Researcher: The target is the ribosome association toxin RatA from Archangiaceae.

Target sequence: MLFGLVPSTSSFAGEARYKIDTGARIPASPRQVYEEFTDCTHGREWVDRFVRLNTLTPDAPADQRIYEESFTFMSVRVRTLEVEHGRRWVASIDRCTLPIARQILQEATFEPAAGGGTDFRWRIYYTPSWIVRPFLKGAQRVFEQLFRRSTEQLAAFFHARQRLMRGEGGIPLQ

Starting minibinder: MDILEALKALTKFVIKLYKEQKKIVNNSKKASKSDKEFDKDIKDLMKGVFKAAKKVKKKLAKQ

The predicted pose of the binder on its target:
Amino acid sequence: MLFGLVPSTSSFAGEARYKIDTGARIPASPRQVYEEFTDCTHGREWVDRFVRLNTLTPDAPADQRIYEESFTFMSVRVRTLEVEHGRRWVASIDRCTLPIARQILQEATFEPAAGGGTDFRWRIYYTPSWIVRPFLKGAQRVFEQLFRRSTEQLAAFFHARQRLMRGEGGIPLQ
Amino acid sequence: MDILEALKALTKFVIKLYKEQKKIVNNSKKASKSDKEFDKDIKDLMKGVFKAAKKVKKKLAKQ
């Protein structure tokens, strides 16, 4: 992967001047949403412009997992920094195929929602590269759309599954 | 220089992705307005990256 970024620590969330912040109310438990988000088993159904996800460290603990994720227009190498299974996931983007950012940290949170389900939030903290400065707003719009569309599609994925559970006799998920 | 070779590889990669994206759009006449708008934004991003890469290449050639 062609371009190295500055590796992040969780403290970058308090230092970054730029942020993308998306969220949705999702009709599934925090654990269920967390597991789909991190395993990405159905990523072709909810990750916008998804091509593939390859784990580079299949035997590593969850908080040391490194994987590569490809979209139709770029790929990234993701290194997990912190996990609280079913509640929180934090990762550094260490490499990218496009020279768009100097540093990126991602955080996803999966909180129980009032009335059931999950209050899902996905935050991306970043420093743009000097290369994108002449077209920064356009670049920001692409990535805001990518994460917002994917967040909406994740919610839609679980809404569809909820309808199947209700229509097939209402057996609760365990 | 590593950056020049990286920019050449970037150009090939983006051209390949653009051709694949165009094939998908041409095979689906039911692409939503939202998908078309997002694809335009992605294309504009790629154009911006290409222009930046050309400027760096041009400066290196003038050394």

All structures and binding changes here come from a prediction model, and none is measured.

The first mutant combines Leu17Met and Asp41Asn. Leu17, in the binder's first helix, touches target Phe73. Asp41, in the second, forms a salt bridge with target Arg141 and a hydrogen bond with Gln145. Is the pair favourable or unfavourable for binding?

Modeller: Favourable, by prediction, so this mutant becomes the parent. Met17 still touches Phe73, and the uncharged Asn41 keeps the hydrogen bond but gives up the salt bridge. That bridge seems dispensable, though the contacts don't explain the gain or assign it to either mutation.

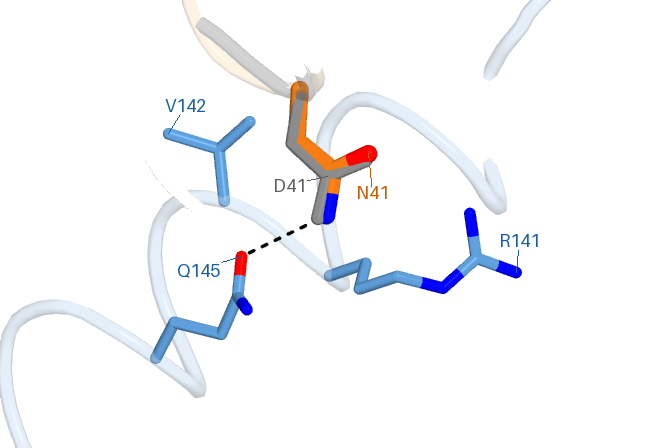
Asp41Asn beside target Arg141, Val142 and Gln145, with the old side chain gray, the new one orange and target residues blue. These views use one predicted model apiece and draw its polar contacts as dashes; some don't hold up in repeat predictions, and the text doesn't count them.

Researcher: Leu10, in the first helix, rests against target Phe3 and Pro99. Does Leu10Phe improve affinity?

Modeller: Yes, predicted affinity improves, and Phe10 is carried forward. The binder shifts, settling the ring among target Leu98, Pro99, Ile100, Ile131, Val132 and Phe135. Binder Met1, Ile3 and Ala6 gain hydrophobic contacts, while a few others go, including binder Asp35's salt bridge to target Arg49. The larger side chain probably fills this nonpolar hollow more completely.

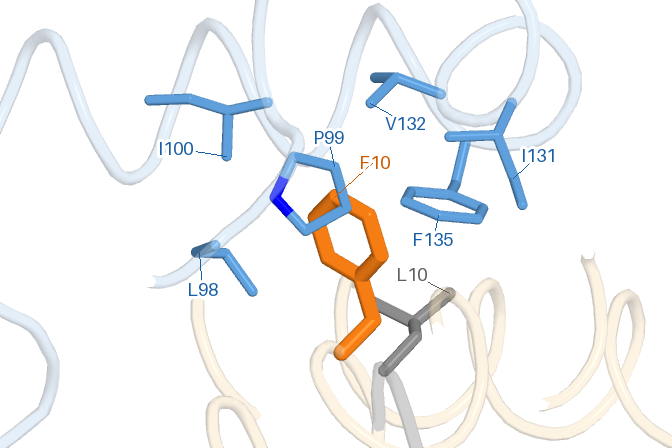
Leu10Phe with target Leu98, Pro99, Ile100, Ile131, Val132 and Phe135, the old binder overlaid on the new pose.

Researcher: Phe38, in the second helix, lies against target Val142, Gln145, Leu146 and Arg149. Does the Phe38Asp mutant bind less well than the parent?

Modeller: Yes, far less well in the model. Asp38 makes a salt bridge with Arg149 but sits near the target's negatively charged Asp48. The binder shifts, and its N-terminal contacts are lost. An ion pair apparently cannot make up for the missing ring and the nearby like charge.

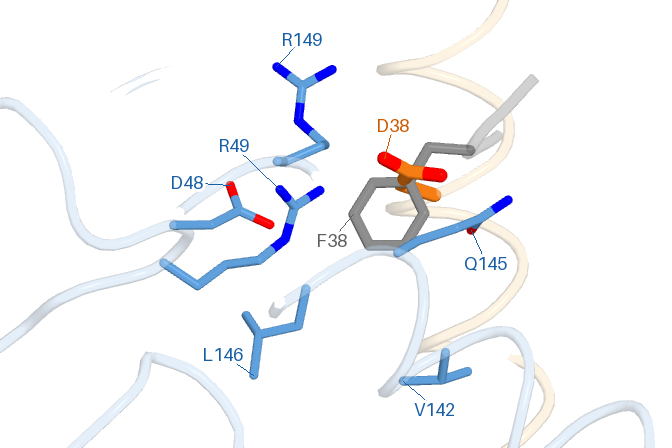
Phe38Asp with target Asp48, Arg49, Val142, Gln145, Leu146 and Arg149.

Researcher: Binder Phe13 touches target Phe73, Leu98 and Phe143, while binder Leu45 meets target Phe135, Gly138, Ala139 and Val142. Does Phe13Tyr with Leu45Tyr help or hurt?

Modeller: It is predicted to hurt. Tyr13 has no lasting contact, while Tyr45 reaches target Leu98 and hydrogen-bonds to the backbone of Pro99. The pose shifts, making some new contacts but losing those of binder Met1, Ile3 and Ala6. Added bulk and hydroxyl groups may suit these nonpolar sites poorly, though either mutation could be responsible.

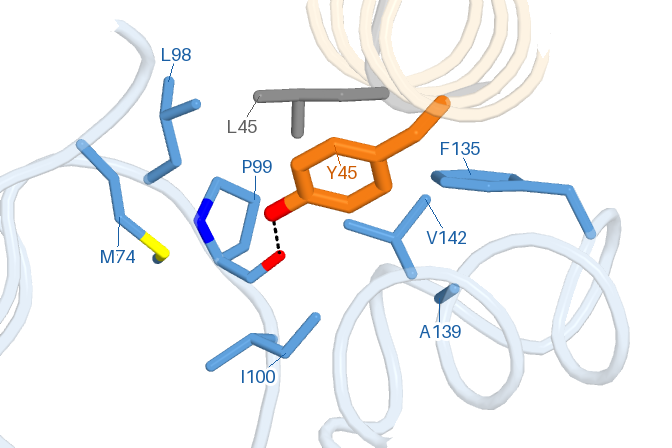
Leu45Tyr with target Met74, Leu98, Pro99, Ile100, Phe135, Ala139 and Val142, the old binder overlaid on the new pose.

Researcher: Binder Asp35 forms a salt bridge with target Arg149. How does Asp35Glu affect recognition of the target?

Modeller: Predicted recognition is essentially the same, so the parent stays. Glu35 keeps the bridge, although neighbouring Ser34 loses its hydrogen bonds to Arg149. Either acid seems able to serve the long, flexible arginine.

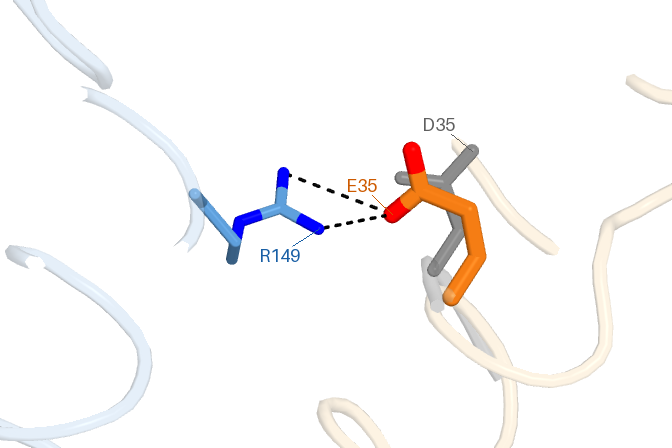
Asp35Glu beside target Arg149.

Researcher: Binder Met17 now touches target Phe73 and Leu146, and Ala52, in the second helix, touches target Phe135. Is Met17Leu with Ala52Tyr favourable or unfavourable?

Modeller: Neither; it looks neutral in the prediction and isn't kept. Leu17 retains Phe73 but loses Leu146, while Tyr52 adds target Pro134. The changes could offset each other, or both could be unimportant.

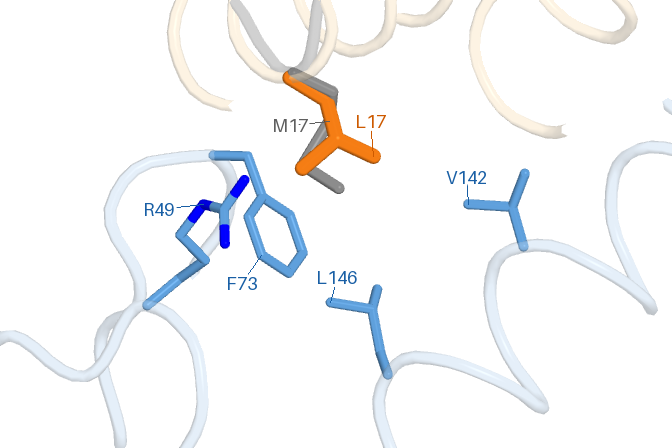
Met17Leu with target Arg49, Phe73, Val142 and Leu146.

Researcher: Take Met17Leu and Ala52Tyr together with Asp35Glu, at the acid paired with target Arg149. Does affinity improve?

Modeller: No, computed affinity is steady. The new residues behave as before, while binder Ser34 loses its bonds to Arg149 and binder Phe38 slips off target Val142. These neutral changes show no sign of reinforcing each other.

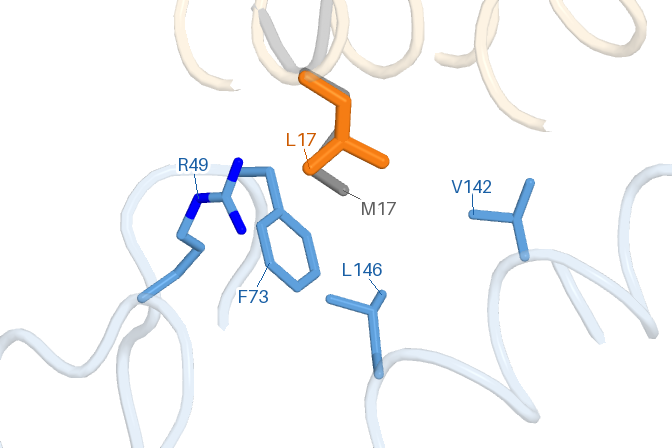
Met17Leu in the triple mutant, with target Arg49, Phe73, Val142 and Leu146.

Researcher: Next come Ala6Leu, Ala9Ile and Met46Lys. In the first helix, Ala6 touches target Ile131, and Ala9 only grazes target Leu98 and Pro99. Met46, in the second, has no stable contact. Does this mutant bind less well than the parent?

Modeller: No, it is predicted to bind better and becomes the parent. Leu6 keeps Ile131, and both it and Ile9 reach target Phe3. Lys46 makes no stable contact either. Longer hydrophobic side chains covering Phe3 are a plausible cause, but no mutant separates the three mutations.

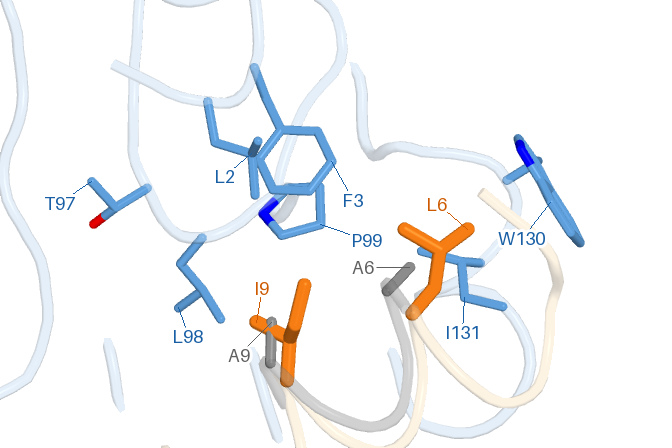
Ala6Leu and Ala9Ile with target Leu2, Phe3, Thr97, Leu98, Pro99, Trp130 and Ile131.

Researcher: Binder Leu45 still sits against target Phe135, Gly138, Ala139 and Val142. Does Leu45Val help or hurt?

Modeller: It hurts badly in the prediction. The model can no longer place the binder reliably, so there are no new contacts to describe. Valine is shorter and branches closer to the backbone, which suggests that this site needs leucine's shape as well as its hydrophobicity.

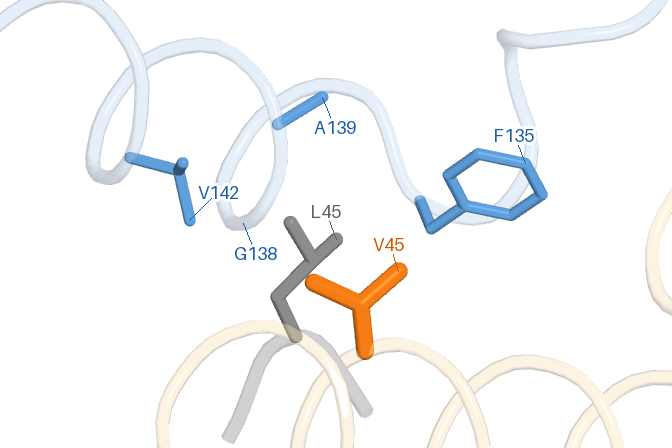
Leu45Val with target Phe135, Gly138, Ala139 and Val142.

Researcher: One turn along, binder Val49 touches target Phe135. What does Val49Ile do to recognition?

Modeller: Predicted recognition suffers greatly, again with no trustworthy placement. Isoleucine adds just one carbon, so space beside Phe135 may be tight, though the contacts can't confirm that.

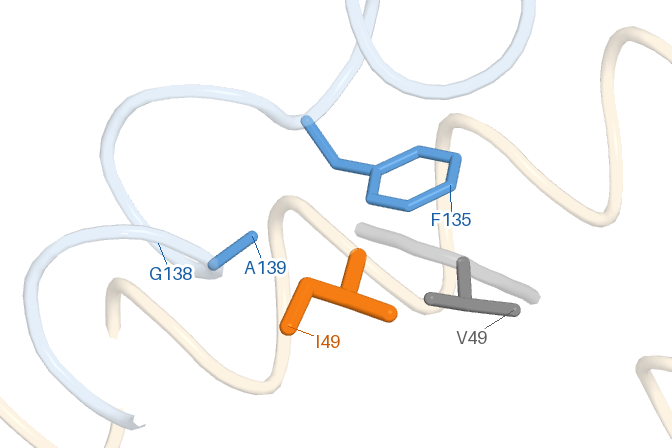
Val49Ile with target Phe135, Gly138 and Ala139, the mutant overlaid on the parent's pose.

Researcher: Return to Met17Leu, by target Phe73 and Leu146, and Ala52Tyr, by target Phe135, adding Lys54Arg where the binder has no regular contact. Favourable or unfavourable?

Modeller: Neither; the prediction is about level. Leu17 and Tyr52 repeat their earlier contacts, and binder Leu7 loses Phe135. Arg54 keeps the positive charge and doesn't engage the target, which probably explains why it is tolerated.

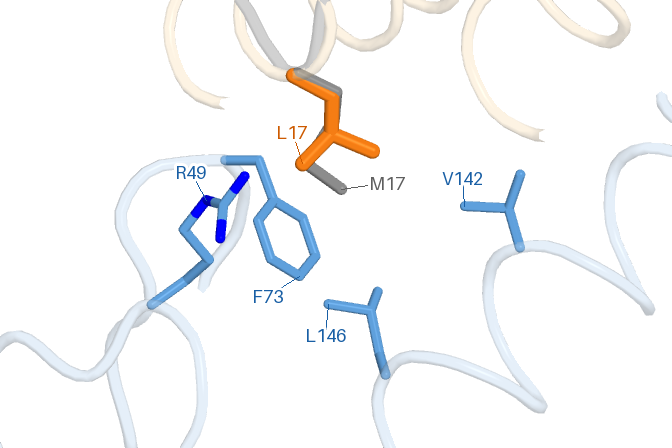
Met17Leu in the mutant carrying Lys54Arg, with target Arg49, Phe73, Val142 and Leu146.

Researcher: Binder Glu20 forms a salt bridge with target Arg49 and a hydrogen bond with Thr72, while binder Val49 and Ala52 touch target Phe135. Do Glu20Tyr, Val49Leu and Ala52Trp together improve affinity?

Modeller: No, predicted affinity drops sharply, and the binder adopts another pose. Tyr20 has no lasting contact, Leu49 meets target Val132 and Phe135, and Trp52 lies against target Trp130 and Ile131, hydrogen-bonding to the latter's backbone. Losing Glu20's polar partners could be the cause, as could crowding at position 49, which would fit the isoleucine result.

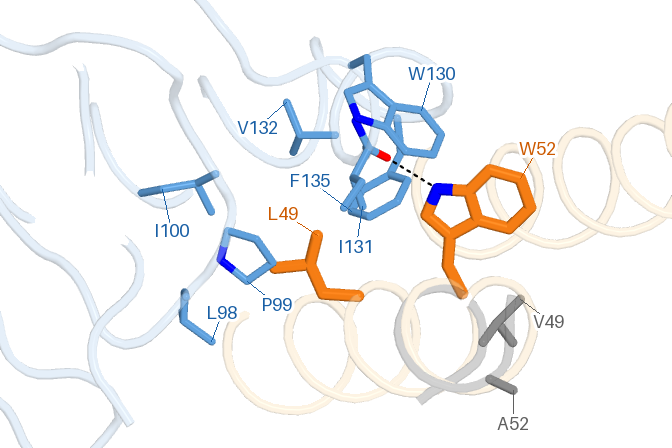
Val49Leu and Ala52Trp with target Leu98, Pro99, Ile100, Trp130, Ile131, Val132 and Phe135, the old binder overlaid on the new pose.

Researcher: Binder Phe10 occupies the hollow around target Pro99 and Phe135, and Glu20 holds target Arg49 and Thr72. Does the Phe10Val, Glu20Asn mutant bind less well than the parent?

Modeller: Yes, much less well by prediction. The binder sits differently, with neither new residue in steady contact. Valine is probably too small for the hollow, and asparagine lacks glutamate's charge and reach, but their effects can't be separated.

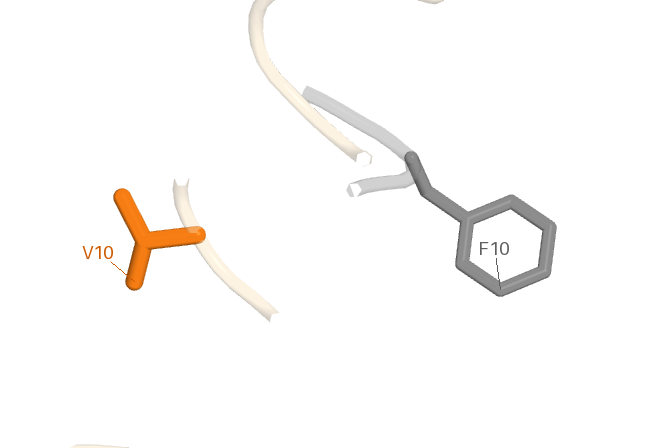
Phe10Val, with the old binder overlaid on the new pose and no target residue close enough to draw.

Researcher: Lys29, in the loop between the binder's helices, has no stable contact, and Asp35 pairs with target Arg149. Does Lys29Gly with Asp35Glu help or hurt?

Modeller: Neither, according to the model. Gly29 doesn't engage the target, and Glu35 keeps the salt bridge, though binder Ser34 loses its backbone hydrogen bond to Arg149. The loop side chain seems to matter little.

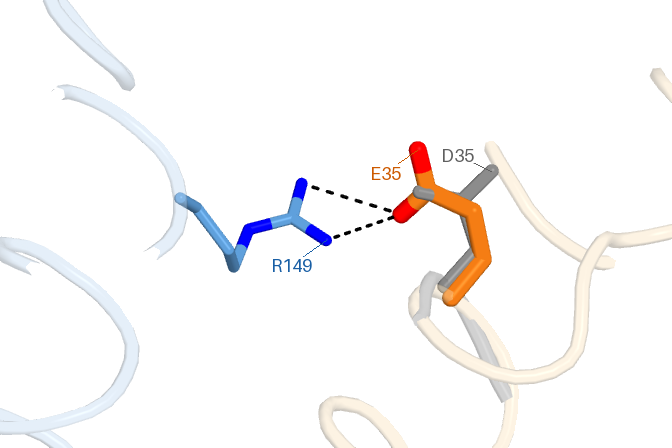
Asp35Glu in the mutant carrying Lys29Gly, beside target Arg149.

Researcher: Asp2, at the binder's N-terminus, also lacks a regular partner. How does Asp2Ser affect recognition?

Modeller: Recognition looks essentially unchanged in the prediction, so Asp2 stays. Ser2 finds no partner either, although binder Lys16 picks up target Phe73. The charge here appears unimportant.

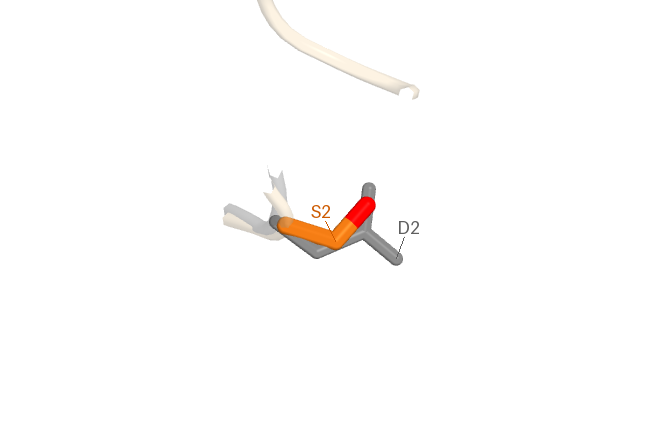
Asp2Ser, with no target residue close enough to draw.

Researcher: Binder Gln21 hydrogen-bonds to target Arg49, Asn41 lies against target Arg141 and bonds to Gln145, and Leu45 fits between target Phe135 and Val142. Is the combination of Gln21Glu, Asn41Val and Leu45Asn favourable or unfavourable?

Modeller: Strongly unfavourable by prediction, leaving the pose uncertain. Valine's side chain can't hydrogen-bond to Gln145, and Asn45 would bring a short, polar group to a nonpolar patch. Since changing Leu45 alone was so costly, I suspect that position, without clearing the others.

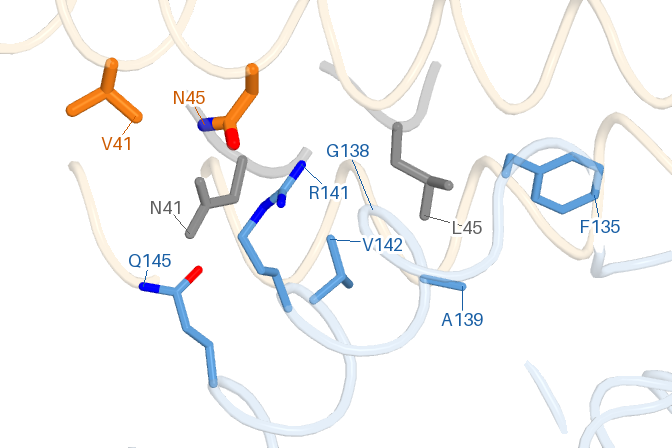
Leu45Asn and Asn41Val with target Phe135, Gly138, Ala139, Arg141, Val142 and Gln145, the mutant overlaid on the parent's pose.

Researcher: On the current parent, do Met17Leu, Asp35Glu and Ala52Tyr improve affinity? The old residues still meet target Phe73 and Leu146, Arg149, and Phe135, respectively.

Modeller: No, modelled affinity holds steady. Leu17 keeps Phe73, Glu35 keeps Arg149, and Tyr52 adds Pro134. Binder Ser34 loses its backbone bond, and Phe38 leaves target Val142. These positions seem similarly tolerant in both parents.

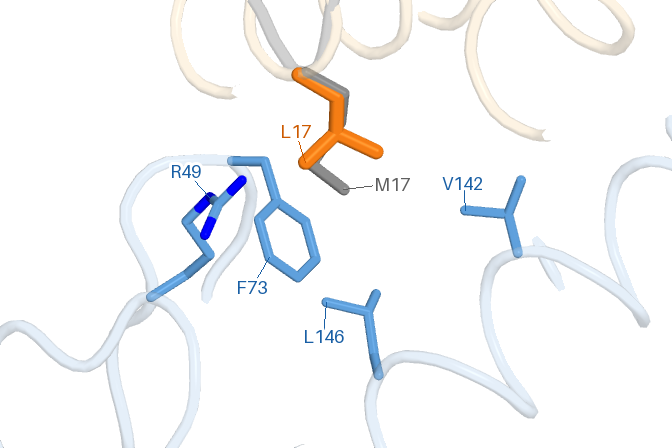
Met17Leu on the current parent, with target Arg49, Phe73, Val142 and Leu146.

Researcher: Binder Phe10, in its hollow, and Leu45, by target Ala139 and Val142, both touch target Phe135. Does the Phe10Val, Leu45Phe mutant bind less well than the parent?

Modeller: Yes, predicted binding is far weaker, and no dependable pose emerges. Moving the ring from one helix to the other probably leaves the hollow underfilled and crowds position 45, though either change might suffice.

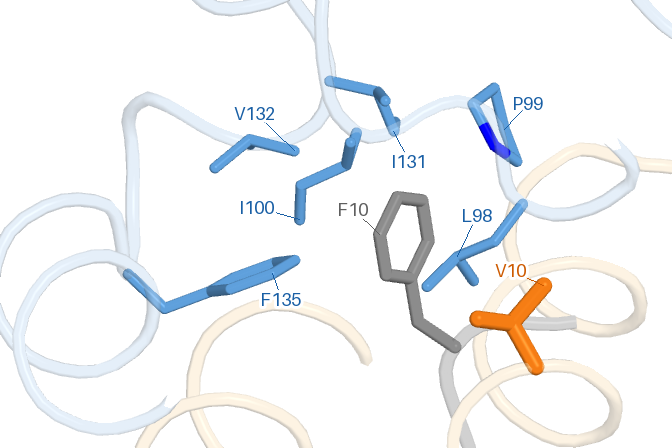
Phe10Val with target Leu98, Pro99, Ile100, Ile131, Val132 and Phe135, the mutant overlaid on the parent's pose.

Researcher: Which design comes out best overall?

Modeller: The one carrying Ala6Leu, Ala9Ile, Leu10Phe, Leu17Met, Asp41Asn and Met46Lys. It is predicted to bind far better than the start, with a confidently modelled interface.

Its sequence: MDILELLKIFTKFVIKMYKEQKKIVNNSKKASKSDKEFDKNIKDLKKGVFKAAKKVKKKLAKQ

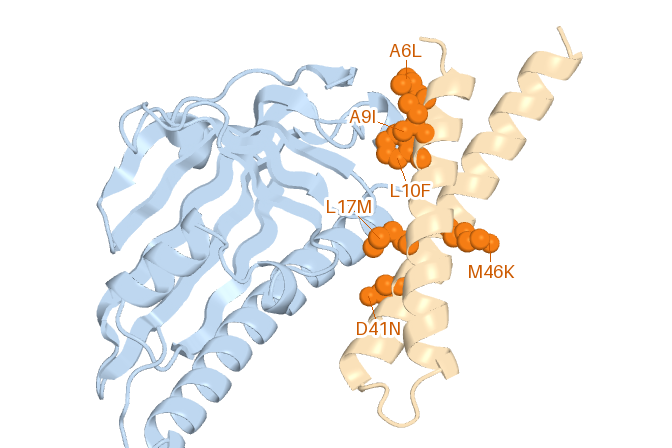
The final complex, with the target pale blue, the binder pale orange and side chains that differ from the start as orange spheres.

Researcher: What does this target want from a binder?

Modeller: The predictions favour a closely fitted hydrophobic face across both helices. Single mutations give the firmest evidence: Phe10 in the hollow by target Pro99 and Phe135, Phe38 against target Val142 and Leu146, Leu45 by target Ala139, and Val49 beside target Phe135. Combined mutations also support Leu6 and Ile9 over target Phe3, and keeping Phe13 by target Phe73.

For the polar contacts, they favour keeping Glu20 and Gln21 by target Arg49 and Asn41 by target Gln145, though none is tested alone. Either acid at position 35 suits target Arg149. Position 17 appears to accept methionine or leucine, position 52 alanine or tyrosine, and the mutations at 2, 29 and 54 offer no apparent gain.

The predictions argue against shrinking Phe10, putting an acid at position 38 near target Asp48, replacing Leu45 or enlarging Val49. At those last two positions, even a conservative substitution carries a large predicted cost.